# Minibinder mutations against a Brucella ArsR/SmtB family transcription factor

The target is an ArsR/SmtB family transcription factor from Brucella pseudogrignonensis.

Target sequence: MILQILRAFCPSNNLNCETDVSLKSLVNDPKSLTEFSDTLQGLANSHRLAIISRLQDREMSVGDLAKDLEISPSSLSRHLAKLKEAGFVTIRSDGKNRIYAANKHAIAYFATRLRVLLNNSTR

Starting binder sequence: SSKKDKIIRALLKEVVKAIKKVKKAVKALKAKKDGGKDIKELIKKALKDLVKVVVKLLDVIEDDDD

This is the structural model for those sequences.
């Protein structure tokens, strides 16, 4: 569910990792630093950020999102798959429709962990 | 909204630039055999700048629908 977020803050792939990541620890572990930057790069896409922003407001179908963002349904489906894999969105079925929502807990967790990382950087 | 989208796009450009700086510095660090002490300090600063911009971006994304 939140594997990409966990990799950013738990590079050993231990899903039960409780370690607070610091900038010092990242700088001294190039593999962890690469995984951290790759996770952030996954968010650095205008369509994916716009999707998350819309879904923070309300649940939406693929059709409604494609219409609102003015992109093809196939391009949108690819972005949604990446966001789902990263744990930033969830999906439910409503008959034939796929309804997407923001994973508000995962997004808030990621933001909180980043703020902790900044506070620890004063060392 | 259109205003929120403009802010997100502006912050996105800063995030992309900061990620590129981090990735360049990591590549340089991997090339050093002595541990690259000076490069590690550069990476720490670049990471701090990157994380600051990402936090601003997430705040904008999370804001607005309360």
């Amino acid at each position: 569910m939140i594997l990409q977020i966990l990799r950013a803050f738990c590079p050993s792939n231990n899903l039960n990792c409780e370690t607070d990541v610091s900038l010092k620890s990242l700088v001294n572990d190039p593999k962890s630093l690469t995984e951290f930057s790759d996770t952030l790069q996954g968010l650095a896409n205008s369509h994916r950020l716009a999707i998350i922003s819309r879904l923070q407001d309300r649940e939406m179908s693929v059709g409604d999102l494609a219409k609102d963002l003015e992109i093809s349904p196939s391009s949108l489906s690819r972005h949604l798959a990446k966001l789902k894999e990263a744990g930033f969105v969830t999906i439910r079925s409503d008959g034939k429709n796929r309804i997407y929502a923001a994973n508000k807990h995962a997004i808030a967790y990621f933001a909180t962990r980043l703020r902790v990382l900044l506070n620890n950087s004063t060392r | 909204s259109s205003k929120k989208d403009k802010i997100i796009r502006a912050l996105l450009k800063e995030v992309v630039k900061a990620i590129k700086k981090v990735k360049k510095a990591v590549k340089a660090l991997k090339a050093k055999k002595d541990g690259g002490k000076d490069i590690k300090e550069l990476i720490k600063k670049a990471l701090k700048d990157l994380v600051k911009v990402v936090v601003k971006l997430l705040d904008v994304i999370e804001d607005d629908d309360d």

All structures and binding effects here are model predictions, and experiments might show something different.

## I8S/L57F

Ile8 on the binder's first helix and Leu57 on its second both rest against target Leu49. With serine and phenylalanine in their places, the candidate ranks worse than the starting design, which remains the reference. The model cannot place it reliably, so its new contacts are unknown. Serine offers little nonpolar surface and phenylalanine adds a rigid ring, and either could spoil the fit around Leu49.

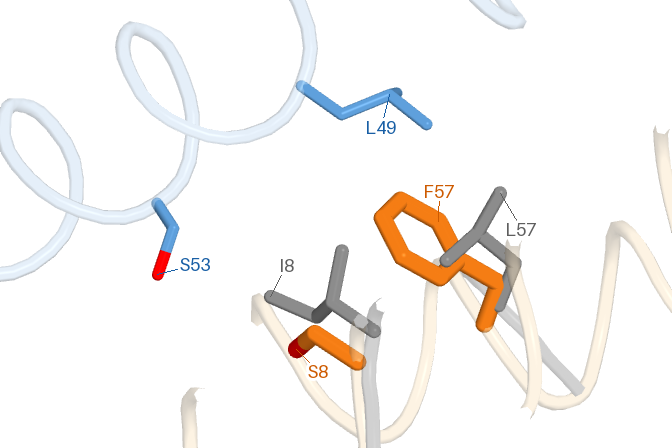
I8S/L57F near target Leu49 and Ser53, with old side chains in gray, new ones in orange and target residues in blue. These views use one predicted model apiece and draw its polar contacts as dashes; some don't hold up in repeat predictions, and the text doesn't count them.

## K44R/L50I

Both positions lie on the binder's second helix, where Lys44 only grazes target Leu23, Val27 and Ser121, and Leu50 sits against target Leu40. These conservative mutations are predicted to destabilize the complex and are dropped. No dependable binding mode emerges. Arginine keeps the positive charge, while isoleucine branches closer to the backbone than leucine and may fit less comfortably, but the cause is unresolved.

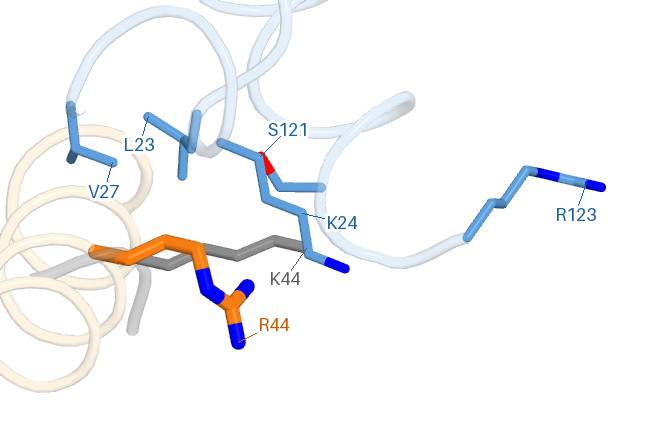
K44R among target Leu23, Lys24, Val27, Ser121 and Arg123.

## I43W/D64Y

Binder Ile43 leans on target Val27 and Leu33, and Asp64, in the binder's tail, lies near the similarly charged target Asp57. This candidate ranks far worse, and the reference stands. Its position on the target is uncertain. Tyrosine should remove a charge repulsion, so the likelier suspect is tryptophan, which may be too large for the space at 43.

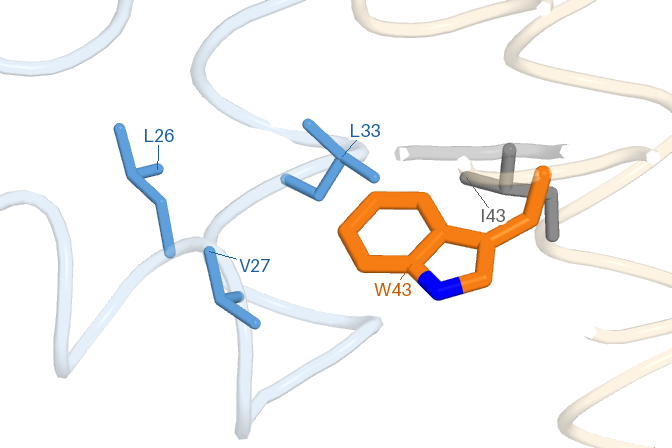
I43W beside target Leu26, Val27 and Leu33.

## I43F/L47M

Binder Ile43 again gives up its place against target Val27 and Leu33. One helical turn along, binder Leu47 nestles among target Leu23, Leu26, Leu33 and Phe36. The pair ranks worse and is not kept. Without a trustworthy structure, the explanation is tentative: this nonpolar patch may resist an aromatic ring at 43, or prefer branched leucine to flexible methionine at 47.

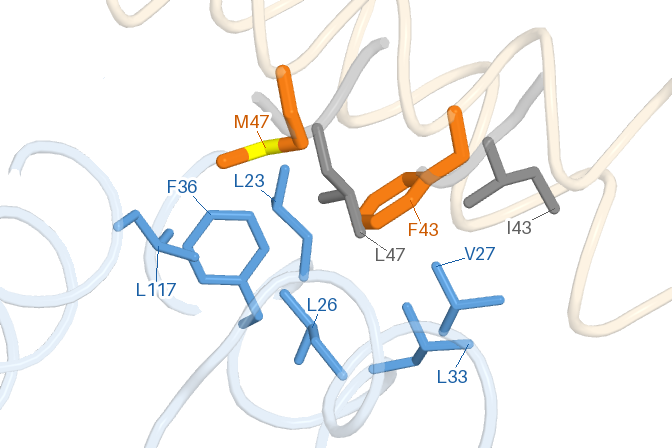
I43F/L47M with target Leu23, Leu26, Val27, Leu33, Phe36 and Leu117.

## V16L/K44E

Val16, on the binder's first helix, hardly reaches target Ala44, and binder Lys44 has only its glancing contacts with target Leu23, Val27 and Ser121. Together the mutations are predicted to stabilize the complex greatly, and the candidate becomes the reference.

Leu16 now packs against target Ala44, and Glu44 lies against target Lys24. The longer leucine probably fills a gap, and a negative charge should suit the neighborhood of Lys24 better than a positive one, although no salt bridge is seen. The gain cannot be divided between them.

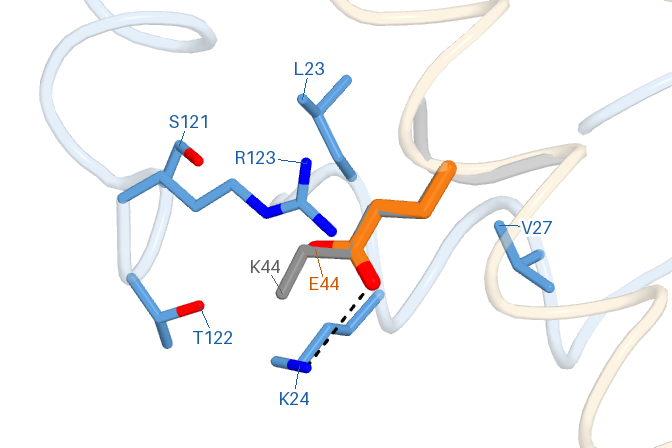
K44E near target Leu23, Lys24, Val27, Ser121, Thr122 and Arg123.

## E44D/V54K

The binder's new Glu44 contacts target Lys24, while Val54, further along the second helix, meets target Leu40 and Leu114. The candidate ranks far below the reference and is discarded. The model finds no convincing arrangement for it. Lysine would bring a charge between nonpolar side chains, where losing its surrounding water is costly. Aspartate, shorter and less suited to helices than glutamate, may add to the loss.

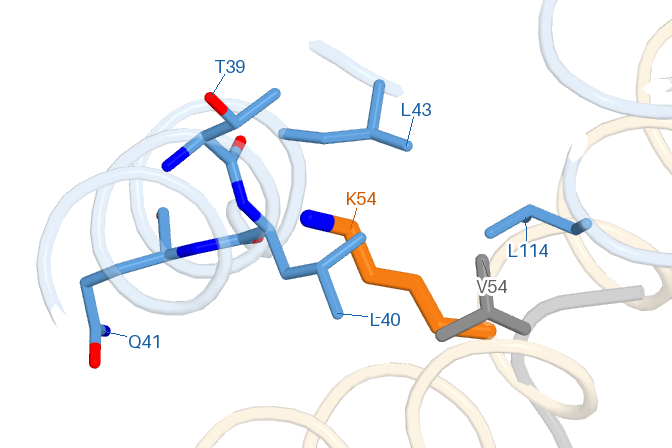
V54K laid onto the earlier design's pose, with target Thr39, Leu40, Gln41, Leu43 and Leu114.

## L12G/I43L

Leu12, on the binder's first helix, covers target Ala44, Asn45, Ser46 and Leu49. Binder Ile43 touches just target Val27 in the current reference. This candidate ranks better and takes over as the reference.

Gly12 only brushes target Ala44 and Leu49, but Leu43 reaches both Val27 and Leu33. Elsewhere, binder Val15 gains contact with target Ala44, and binder Ile61 with target Gln56. Removing the side chain at 12 may let the helices settle differently, or the improved reach at 43 may simply outweigh a loss there.

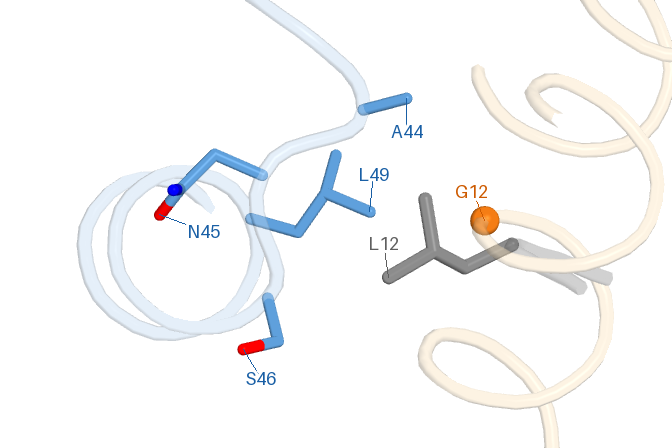
L12G facing target Ala44, Asn45, Ser46 and Leu49.

## K23T/K40M

Binder Lys23, on the first helix, forms a salt bridge with target Asp38 and a hydrogen bond with Gln41. Binder Lys40, on the second, lies along target Val27 and hydrogen bonds to Asn28. Replacing both is predicted to destabilize the complex, so the lysines stay.

Thr23 makes no lasting contact, and Met40 keeps only the packing on Val27. Threonine seems too short to reach and methionine lacks the amino group, so the lost polar interactions probably explain the decline.

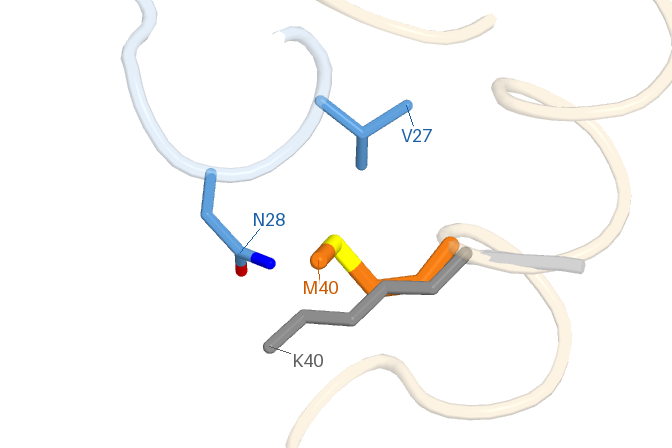
K40M next to target Val27 and Asn28.

## K48R/E62P

On the binder's second helix, Lys48 rests on target Leu23, and Glu62, near the helix's end, on target Ile107. The result ranks worse, leaving the reference in place.

Arg48 preserves the Leu23 contact, but Pro62 leaves Ile107 and only skims target Gln56. Binder Asp63 also comes close to the negative charge of target Asp57. Proline cannot donate a backbone hydrogen bond, so it may distort the helix end and cause both changes.

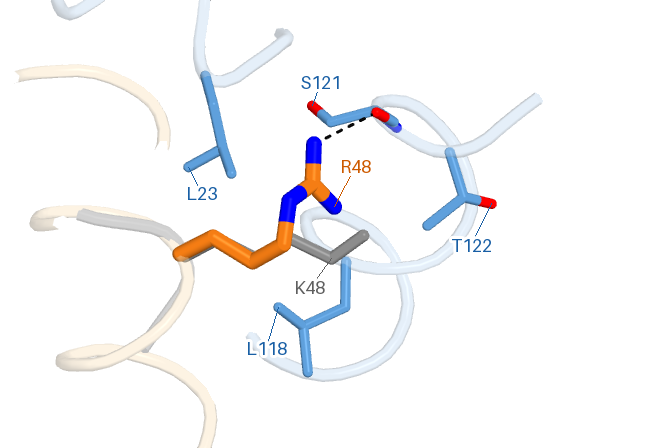
K48R with target Leu23, Leu118, Ser121 and Thr122.

## L43M/E44Y

Binder Leu43 contacts target Val27 and Leu33, and its neighbor Glu44 contacts target Lys24. The candidate ranks about level with the reference and is not adopted.

Met43 keeps the same partners. Tyr44 spreads over target Leu23, Lys24 and Val27 and hydrogen bonds to the backbone of Ser121. These added contacts bring no net gain, perhaps because they only compensate for the lost charge or the change at 43. A negative residue at 44 does not appear essential.

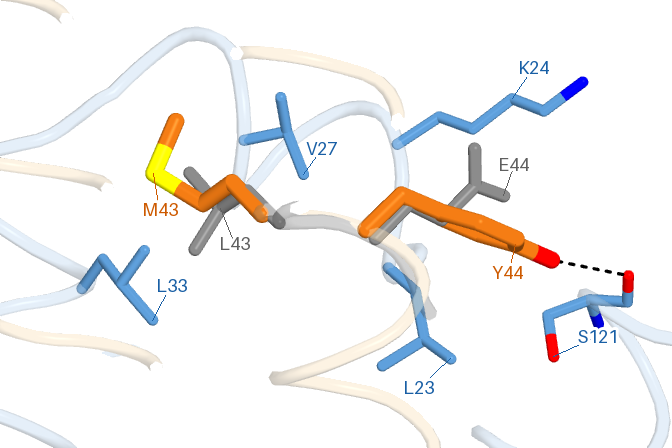
L43M/E44Y against target Leu23, Lys24, Val27, Leu33 and Ser121.

## V54G/L57R

Binder Val54 fits against target Leu40 and Leu114, and Leu57, a turn later, against target Leu49. A large destabilization of the complex is predicted, and neither mutation is kept. The binding mode is no longer well defined. Glycine would probably leave a cavity and loosen the helix, while arginine would put a charge against a nonpolar surface.

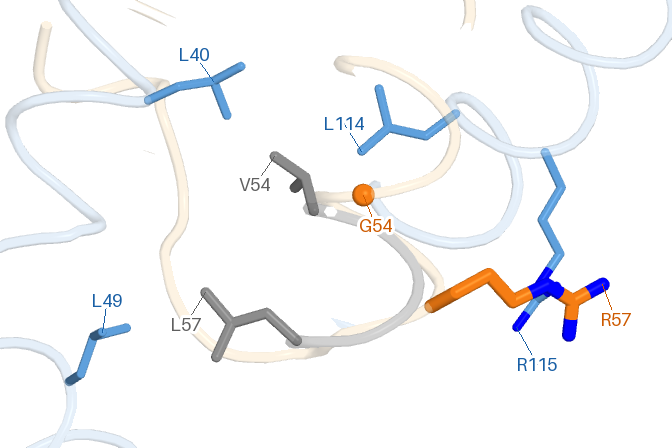
V54G/L57R laid onto the earlier design's pose, with target Leu40, Leu49, Leu114 and Arg115.

## I8W/K40M

Binder Ile8 touches target Leu49, and binder Lys40 engages target Val27 and Asn28. With tryptophan and methionine there, the candidate ranks far worse and is set aside. It cannot be positioned with confidence. K40M caused no such uncertainty alongside K23T, which hints that crowding by Trp8 is the larger problem, though methionine again cannot replace the hydrogen bond to Asn28.

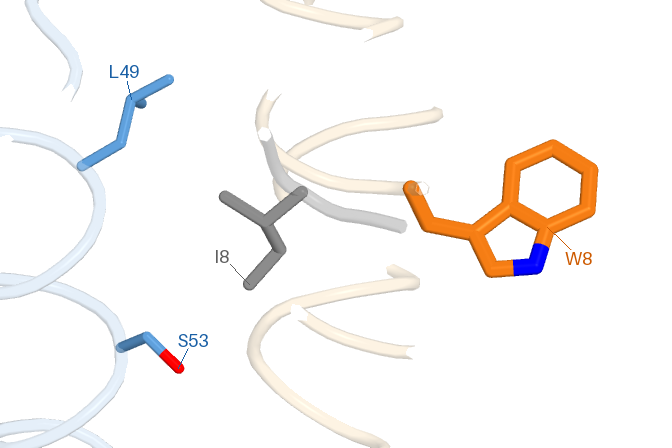
I8W laid onto the earlier design's pose, beside target Leu49 and Ser53.

## K48E/I61R

Lys48 and Ile61, both on the binder's second helix, contact target Leu23 and Gln56, respectively. The pair is predicted to destabilize the complex severely, so the reference is unchanged. No reliable structure shows why. Arginine may be too long and polar for a site near target Leu49 and Ile52, and Glu48 could repel the binder's own Glu44, one turn away.

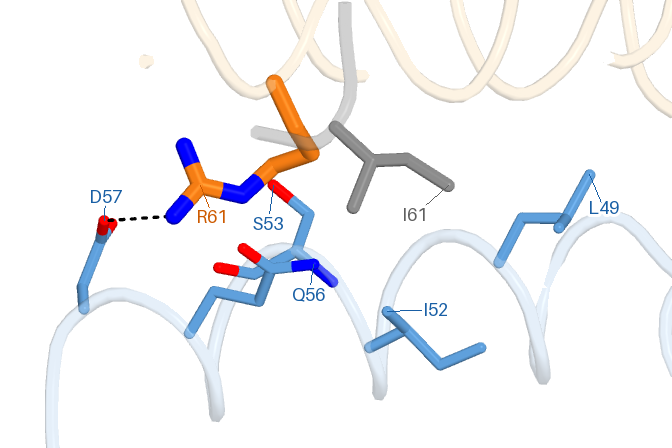
I61R near target Leu49, Ile52, Ser53, Gln56 and Asp57.

## I19L/V51I

Ile19, on the binder's first helix, sits against target Leu40 and Gln41. Val51, on the second, meets target Phe36, Leu114 and Leu118. The ranking is essentially unchanged, and the reference is retained.

Both new residues keep those partners, with Leu19 adding target Ser37 and Ile51 adding target Leu117. However, binder Glu44 loses target Lys24, and binder Leu47 loses target Leu26. The reshaped side chains seem to shift the packing without improving it.

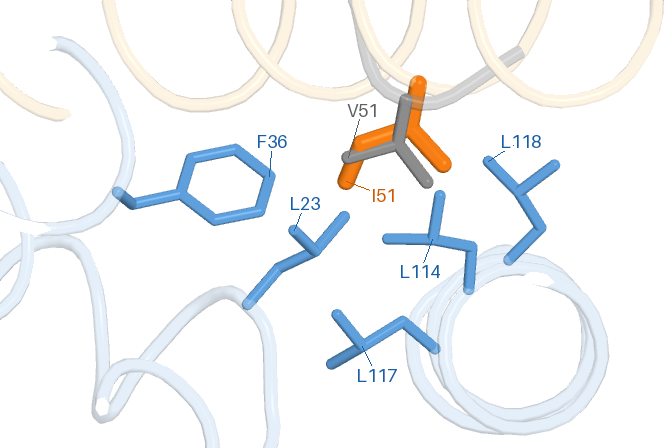
V51I among target Leu23, Phe36, Leu114, Leu117 and Leu118.

## V26Q/D59E

Val26, on the binder's first helix, makes only marginal contact with target Leu33 in the reference. Asp59, on the second helix, forms a salt bridge with target Arg115. These mutations are predicted to stabilize the complex, and both go into the new reference.

Gln26 packs against target Leu33 and hydrogen bonds to Thr34 and the backbone of Pro30, while Glu59 maintains the salt bridge. Glutamine's length and polar tip are the likelier source of the gain, although glutamate also favors a helix more than aspartate does.

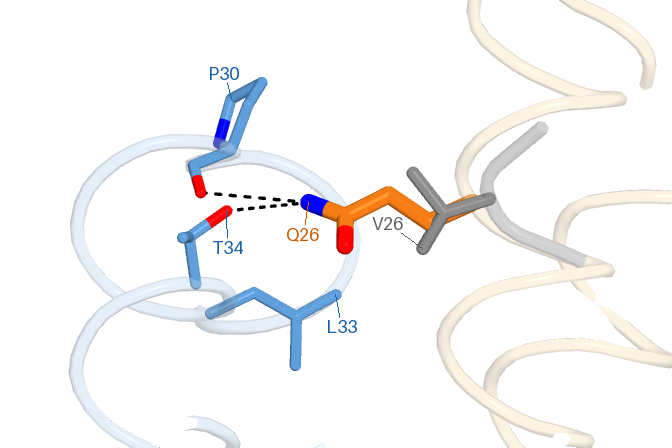
V26Q with target Pro30, Leu33 and Thr34.

## G35N/V60A

Neither Gly35, in the loop between the binder's helices, nor Val60, on its second helix, has a persistent contact with the target. The candidate ranks about the same and does not replace the reference. Asn35 and Ala60 also stay clear of the target, which probably explains the indifference.

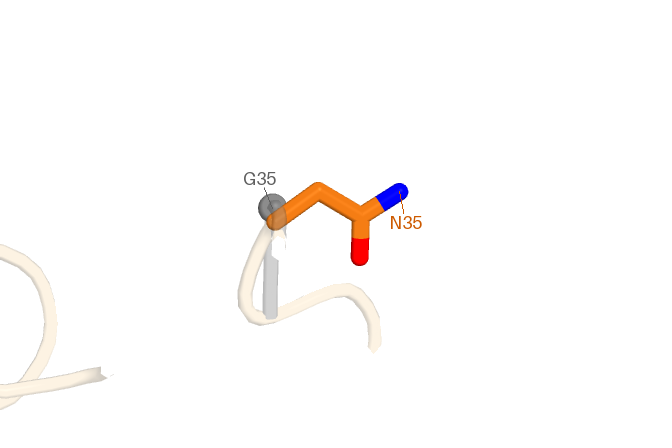
G35N, with no target residue close enough to be drawn.

## The best design and what the target favors

The best design carries L12G, V16L, V26Q, I43L, K44E and D59E. It ranks far better than the start, and its interface is predicted with confidence.

Final binder sequence: SSKKDKIIRALGKEVLKAIKKVKKAQKALKAKKDGGKDIKELLEKALKDLVKVVVKLLEVIEDDDD

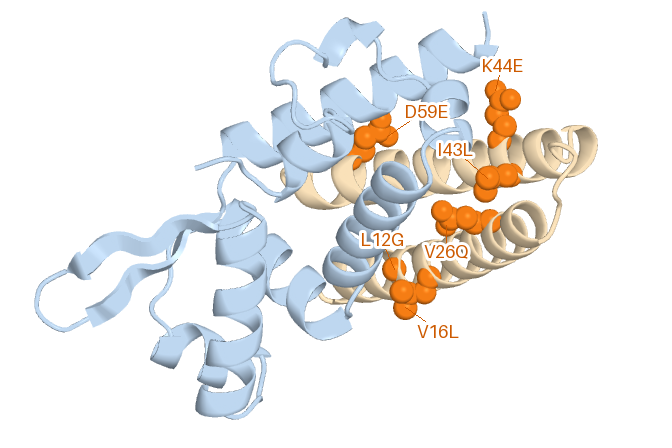
The whole final complex, with the target in pale blue, the binder in pale orange and side chains that differ from the start as orange spheres.

The predictions favor a continuous stripe of medium-sized aliphatic side chains on the binder's second helix. Leu43 and Leu47 cover the target's Leu23, Val27, Leu33 and Phe36 patch. Binder Leu50, Val51, Val54, Val55 and Leu58 continue across target Leu40 and the helix running from Phe110 to Leu118, and binder Leu57 and Ile61 reach target Leu49 and Ile52. On the first helix, binder Ile8 shares target Leu49, while Val15, Leu16 and Ile19 cover the stretch from target Leu40 to Ala44. Binder position 12 can do without a side chain, at least alongside Leu43.

Around this core, the predictions favor long polar side chains: binder Lys23 for target Asp38 and Gln41, Gln26 for Pro30 and Thr34, Lys40 for Asn28, and Glu59 for Arg115. Binder Glu44 lies by target Lys24, with tyrosine a plausible alternative. Binder Asp5 also pairs with target Arg54, though it is never varied.

The predictions argue against aromatic rings at binder positions 8, 43 and 57, charges at 54, 57 and 61, very small residues at 8 and 54, proline at 62, and removal of the lysines at 23 and 40. Because the mutations all come in pairs, each of these single-position preferences remains an inference.